# Side-chain edits in a minibinder against an RTX toxin-activating lysine-acyltransferase

The target is an RTX toxin-activating lysine-acyltransferase from Burkholderiales.

Target sequence: MHTTHHLQAPQLTGQANRIGEAFGAAVWLWMQVPRHRQLSIKNLEKRLLEPIRQGQYVLVCTGKHNQQRDPVALLLYACLNAQAESRFIKDPSTPLAPADWRSGDRLWLIDWVSPFGQSLQLRHRMLELFARQTARSLRRRPEWSSSRVKTWLGDTCSGDAAKAWWAERPILSGPRSTPSLPCASPWAATVPAELLHHGMHGSTFA

Starting minibinder: MDDDFDPSDPEEAYRRALRLLREAAANSPDPALRERAQRLLDYLQPGLRVYLDADGEFEVDQPIREPPQ

Co-folded model of the target and the binder:
């Protein structure tokens, strides 16, 4: 059996899924996890369809050589400005506005599902895909007094480059964030047409 | 107190993070983990915390300060 992971990432590879196909696969994956299963169809417009329309996703499929490919994981990611980042940290249960998804250069992993396992292998594929990038994600646990922001380094993003990058992009103060952290272990992601390589040197495209 | 990061803990947390990452960078049988641990050592600074996640990979995070009222 020759099983491989095939990545569909419109903003990274230039390969665009038909929106209906990507949305159908994404809904299929989200139905497999409890935190998404109770959502109504109306909730999916801003939470799932909007990032798919903007190409702010990585869909992972697997299958045998030259055969049907099954969806196995989905990453939603955003490139936030400071204000959108602050709003997301304060209230991650509110969907990002359409303008937020590509509002700036702070790479955020918004949601990750891999309901059929292989999370470590898939994490490594994401770190390889976005090798020169660094990203943030939101973490919350019941024992913590507040949310935490996890930092992700792509396979070739140096620790020094990431340190310099985020030093210029501090998290701004704001209202206390909500406790919900639905993302599993997401990886770095990027908007390829807008970002330079070499560990996020802080060049701005906006 | 309900957390373990009292004033003496930030330096202790930092020393423990250094020890953990240095051990992994030197001794892990997985070369990819050695490389990632080294990159995290280069990223590490006081105020960050390090721990293993559910997949056996290192996580680095920072607490979010309470916003002003």
């Amino acid at each position: 059996m020759h099983t491989t992971h095939h990545l569909q990432a419109p903003q990274l590879t230039g390969q665009a899924n038909r929106i209906g196909e990507a949305f159908g696969a994404a809904v299929w994956l989200w139905m497999q996890v409890p935190r998404h299963r109770q959502l109504s169809i109306k909730n999916l417009e801003k939470r799932l369809l909007e990032p798919i329309r903007q190409g702010q996703y990585v869909l992972v499929c697997t299958g045998k050589h030259n055969q049907q490919r099954d969806p196995v994981a989905l990453l939603l990611y955003a490139c936030l400005n400071a204000q959108a980042e602050s709003r997301f940290i304060k209230d991650p249960s509110t969907p990002l506005a359409p303008a937020d998804w590509r509002s700036g250069d702070r790479l955020w992993l918004i949601d990750w599902v891999s309901p059929f396992g292989q999370s470590l292998q898939l994490r490594h594929r994401m770190l390889e895909l976005f090798a020169r990038q660094t990203a943030r994600s939101l973490r919350r646990r019941p024992e913590w007094s507040s949310s935490r922001v996890k930092t992700w380094l792509g396979d070739t993003c140096s620790g020094d480059a990431a340190k310099a990058w985020w030093a210029e992009r501090p998290i701004l103060s704001g209202p206390r964030s909500t406790p919900s952290l639905p993302c599993a272990s997401p990886w770095a992601a990027t908007v390829p047409a807008e970002l330079l390589h070499h560990g996020m040197h802080g060049s701005t495209f906006a | 107190m309900d957390d373990d990061f009292d004033p003496s803990d930030p330096e202790e947390a930092y020393r423990r993070a250094l020890r953990l990452l240095r051990e992994a960078a030197a001794n892990s049988p997985d070369p990819a983990l050695r490389e990632r641990a080294q990159r995290l050592l280069d990223y590490l600074q006081p105020g960050l915390r390090v721990y293993l996640d559910a997949d056996g990979e290192f996580e680095v995070d920072q607490p979010i300060r309470e916003p002003p009222q």

All structures and binding outcomes described here are computed, and none has been measured.

## D53E

This mutant brings a large predicted loss of affinity. In the binder's first strand, Asp53 forms a salt bridge with target Arg123. Glutamate keeps the charge, yet no reliable binding pose emerges, suggesting that side-chain length matters here.

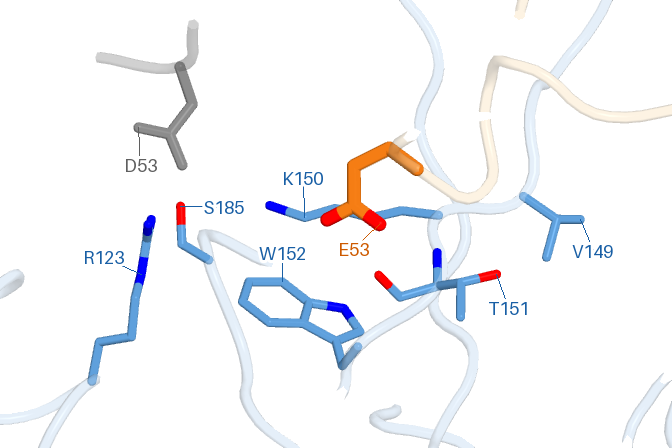
D53E overlaid on the earlier pose, with the old side chain gray, the new one orange and target residues, including Arg123 and Lys150, blue. Here and below, any dashes link polar atoms that lie close in one sampled model; the text counts only contacts that most of the models share.

## R49M/E66D

Together these edits are expected to reduce affinity sharply. Methionine removes a first-strand charge near the similarly charged target Arg148, while aspartate shortens a loop residue salt-bridged to target Arg176. The complex cannot be modelled with confidence, and neither edit can be blamed individually.

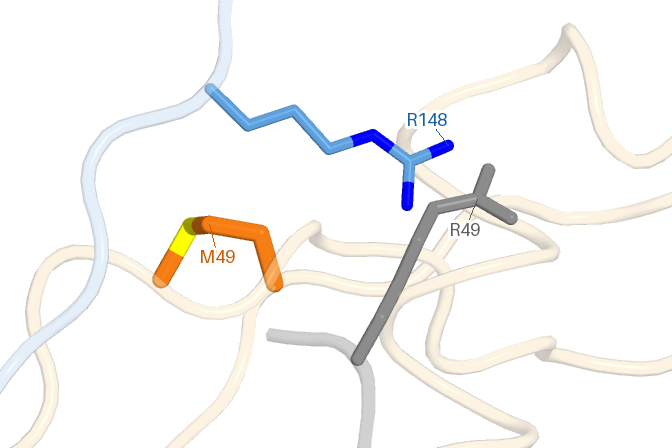
R49M overlaid on the earlier pose, beside target Arg148.

## D55G

A large loss is predicted for D55G. The binder's loop residue Asp55 hydrogen-bonds to target Ser119 and rests against Leu120. Glycine offers no side chain for either contact and may loosen the loop, which could explain why no dependable pose is found.

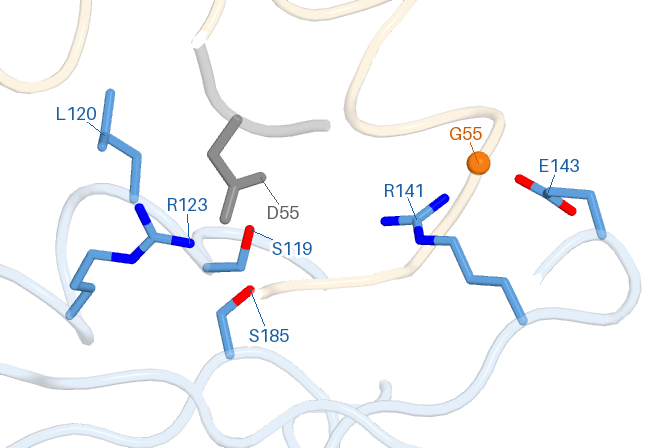
D55G overlaid on the earlier pose, with target Ser119, Leu120 and Arg123.

## L44Q

The L44Q mutant is expected to bind much more weakly. Leu44, in a binder loop, only grazes target Lys163, so lost contact hardly explains why the glutamine version has no convincing pose. The hydrophobic leucine may instead support the binder's own fold.

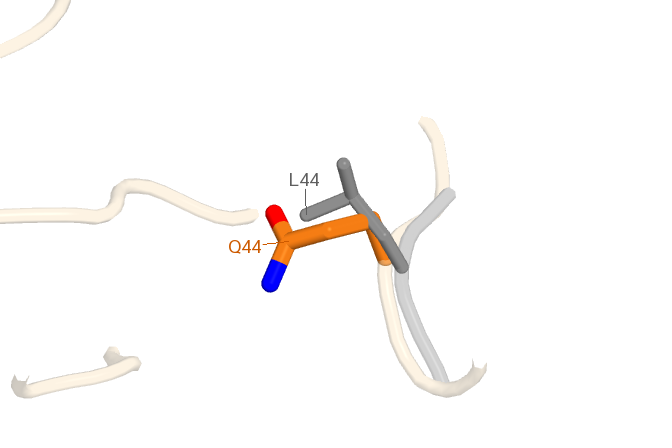
L44Q, with no target residue close enough to draw.

## Q45K

Q45K is expected to reduce affinity. The binder's loop residue Gln45 brushes target Lys163, whereas lysine makes no lasting contact. The pose shifts, bringing binder Ile64 against target Arg148. Repulsion between the lysines may contribute to the loss.

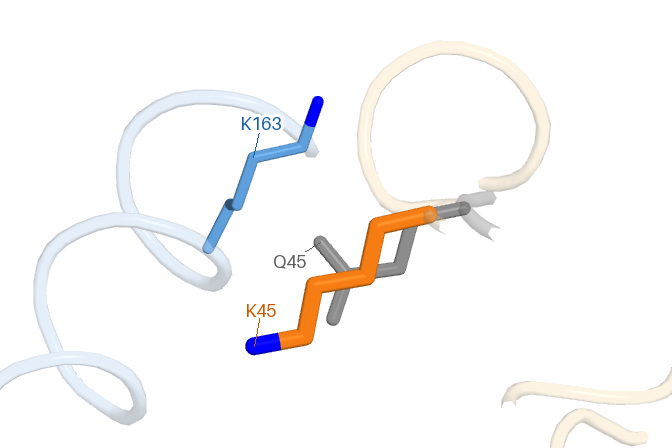
Q45K beside target Lys163.

## R65Q

R65Q gives a predicted gain and becomes the working design. The binder's loop arginine has only marginal contact with target Ser173, and glutamine has no steady partner. Elsewhere, binder Gln45 settles against target Lys163 and binder Arg49 leaves the vicinity of target Arg148, although binder Asp55 loses its packing on target Leu120. The benefit may be indirect.

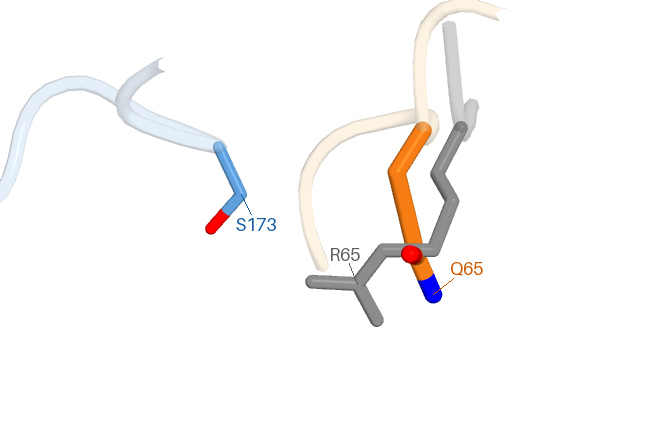
R65Q beside target Ser173.

## E59L/I64M

This pair carries a large predicted loss. In the binder's second strand, Glu59 salt-bridges target Arg139 and lies against Lys150, while the loop residue Ile64 nestles among target Ile89, Ser147 and Val149. Leucine removes the charge and methionine replaces a branched shape with a flexible chain. Either could account for the absence of a reliable pose.

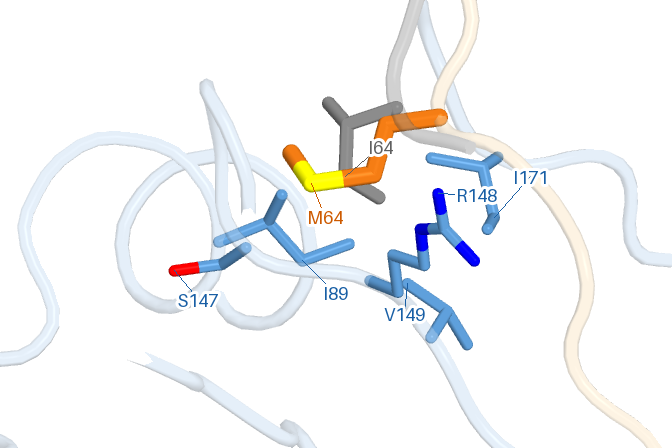
I64M among target Ile89, Ser147, Arg148, Val149 and Ile171.

## Y14R

Y14R is expected to enhance affinity and joins R65Q in the working design. Neither side chain at this first-helix position touches the target consistently, so the effect appears indirect. In a shifted pose, binder Glu59 gains a salt bridge to target Arg123 and binder Ile64 meets target Arg148, although binder Arg49 again approaches that same arginine.

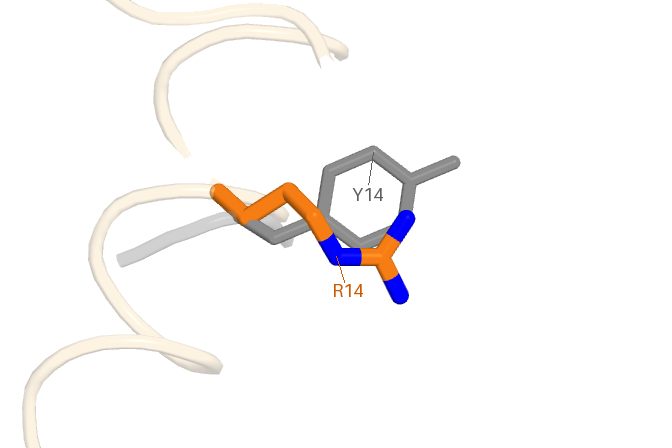
Y14R, with no target residue near enough to show.

## V60L

Predicted affinity falls steeply with V60L. This second-strand binder residue keeps its backbone hydrogen bonding with target Thr151, but the pose moves. The contacts leave the loss unexplained, though the β-branched valine may suit the strand better than leucine.

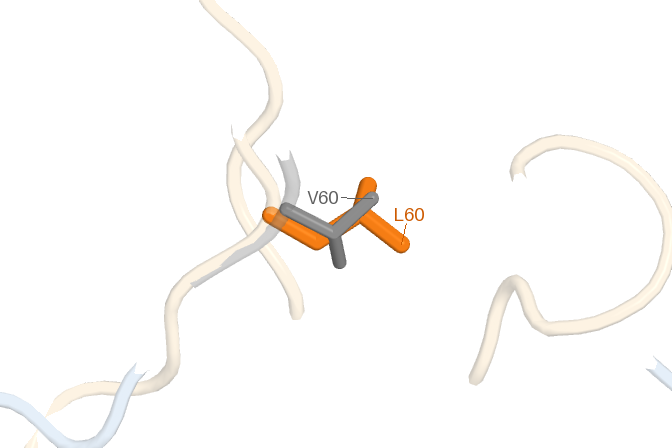
V60L, with no target residue within drawing range.

## L44E

The outcome of L44E is a large predicted loss. Glutamate, like leucine, only skims target Lys163, and binder Arg39 loses its hydrogen bond to the backbone of target Cys157. Since glutamine also fares badly here, the likelier cause is removal of the hydrophobic side chain rather than addition of charge.

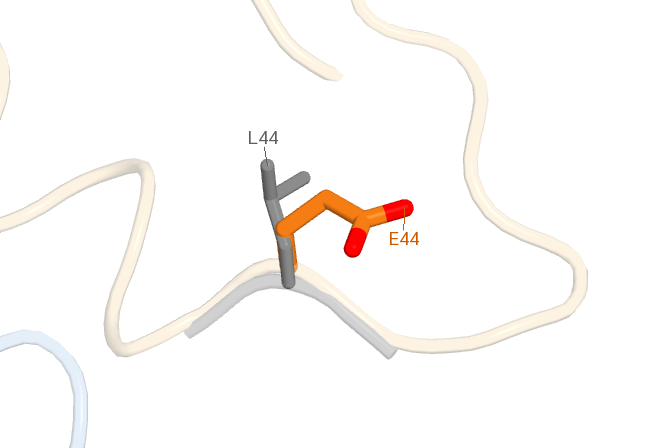
L44E, with no target residue drawn nearby.

## Q45M/Q62M

These edits are expected to reduce affinity. Binder Met45 still lies against target Lys163. In the second strand, Met62 keeps its backbone pairing with target Val149 and its contact with Ile171, and adds packing against Val149. However, binder Glu59 loses its salt bridge to target Arg123, which may outweigh the added packing. The separate effects of the edits are unknown.

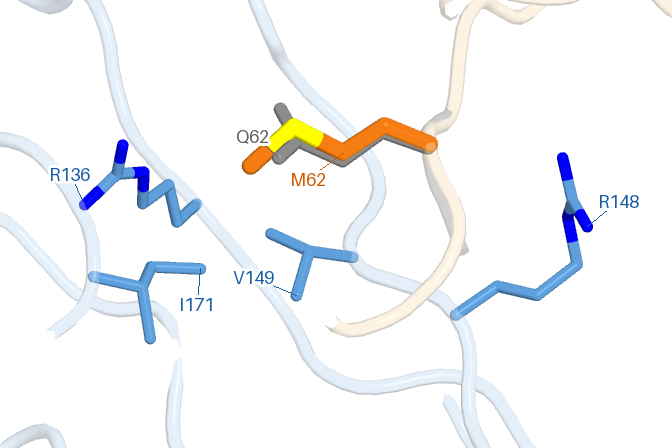
Q62M with target Arg136, Arg148, Val149 and Ile171.

## Y51V

Y51V leaves predicted affinity essentially unchanged and is not kept. Neither residue at this first-strand position holds a steady target contact. Binder Glu57 gains a hydrogen bond to target His124 while binder Glu59 loses its salt bridge to target Arg123, changes that may offset each other.

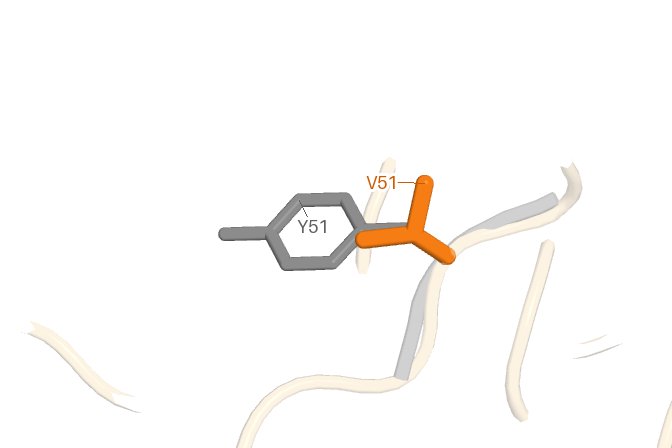
Y51V with the old binder overlaid on the new pose and no target residue close enough to draw.

## Y43F/R49D

This mutant yields a predicted gain, and both edits enter the working design. In the binder's second helix, Phe43 gives up tyrosine's hydrogen bond to target Thr151 but keeps the ring against Thr151, Gly159, Ala162, Lys163 and Trp166. Binder Asp49 turns a like-charge approach to target Arg148 into a salt bridge. Meanwhile, binder Arg14 comes near that arginine, and binder Gln45 leaves target Lys163. The charge reversal is a plausible source of the gain, but neither edit is tested alone.

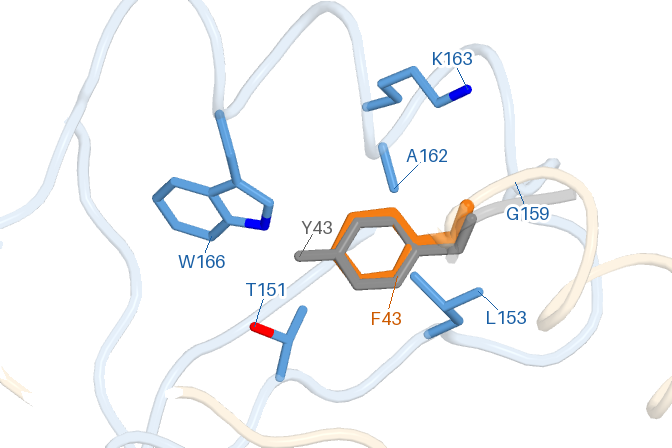
Y43F among target Thr151, Leu153, Gly159, Ala162, Lys163 and Trp166.

## E59R/I64L

A large predicted loss follows from E59R/I64L, with no trustworthy pose. Arginine puts positive charge where binder Glu59 salt-bridges target Arg123 and Lys150. Leucine moves the branch point of binder Ile64, which fits against target Ile89, Ser147, Arg148 and Val149. As with E59L/I64M, lost acidity, altered shape or both may be responsible.

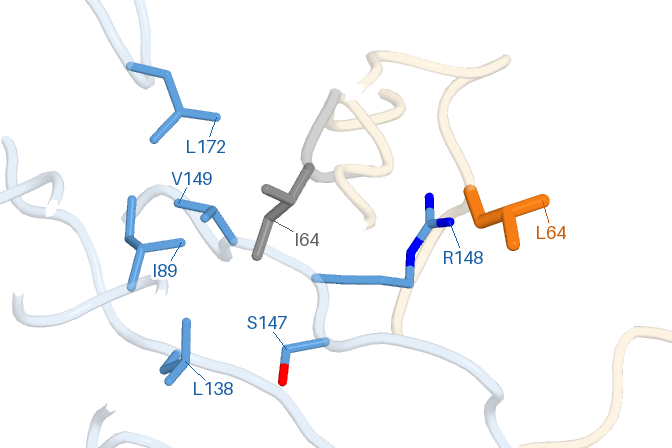
I64L overlaid on the earlier pose, with target Ile89, Ser147, Arg148 and Val149.

## D61E

D61E is expected to reduce affinity. The longer acid in the binder's second strand retains the salt bridges to target Arg139 and Arg148 and the contact with Lys150. Binder Ile64 gains backbone hydrogen bonds to target Ser146 and Ser147 and takes over the Ile171 contact from binder Gln62. These changes do not clearly explain the loss.

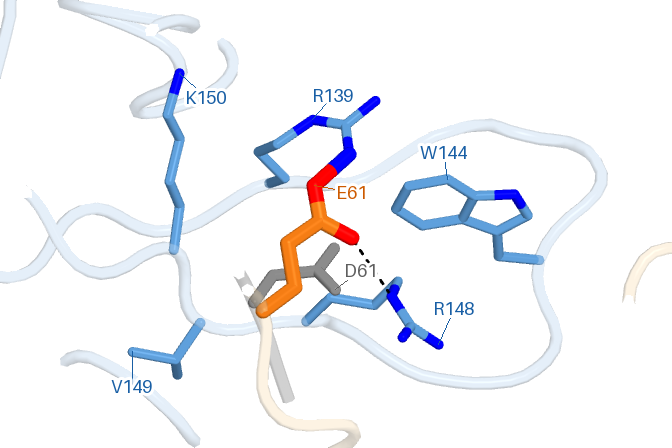
D61E with target Arg139, Trp144, Arg148, Val149 and Lys150.

## What this target wants from a binder

The best design carries Y14R, Y43F, R49D and R65Q. Its interface is modelled with confidence, and it is predicted to bind far more strongly than the starting design.

Final minibinder: MDDDFDPSDPEEARRRALRLLREAAANSPDPALRERAQRLLDFLQPGLDVYLDADGEFEVDQPIQEPPQ

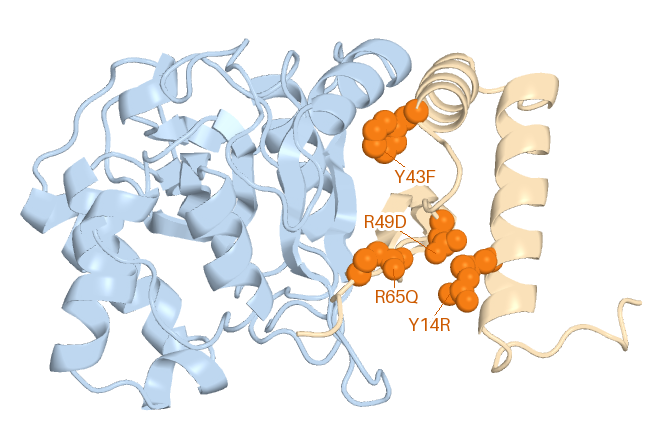
The final complex, with the target pale blue, the binder pale orange and side chains that differ from the start as orange spheres.

The predictions favor a binder strand that pairs, through Val60 and Gln62, with the backbone of target Thr151 and Val149. Around it, acids at binder positions 49, 53, 59 and 61 meet the target's basic Arg123, Arg139, Arg148 and Lys150, with aspartate preferred to glutamate at 53 and 61.

An aromatic ring at binder position 43, with no apparent need for a hydroxyl, sits by target Ala162 and Trp166, while binder Arg39 hydrogen-bonds to the backbone of target Gly154 and Cys157. Isoleucine at binder position 64 suits the patch around target Ile89 and Val149. Arginine at 14 and glutamine at 65 are favored, probably indirectly.

The predictions argue against polar replacements for binder Leu44, lysine at 45, glycine at 55 and leucine at 60. Changing Glu59 and Ile64 together is also strongly disfavored, although their individual contributions remain unresolved.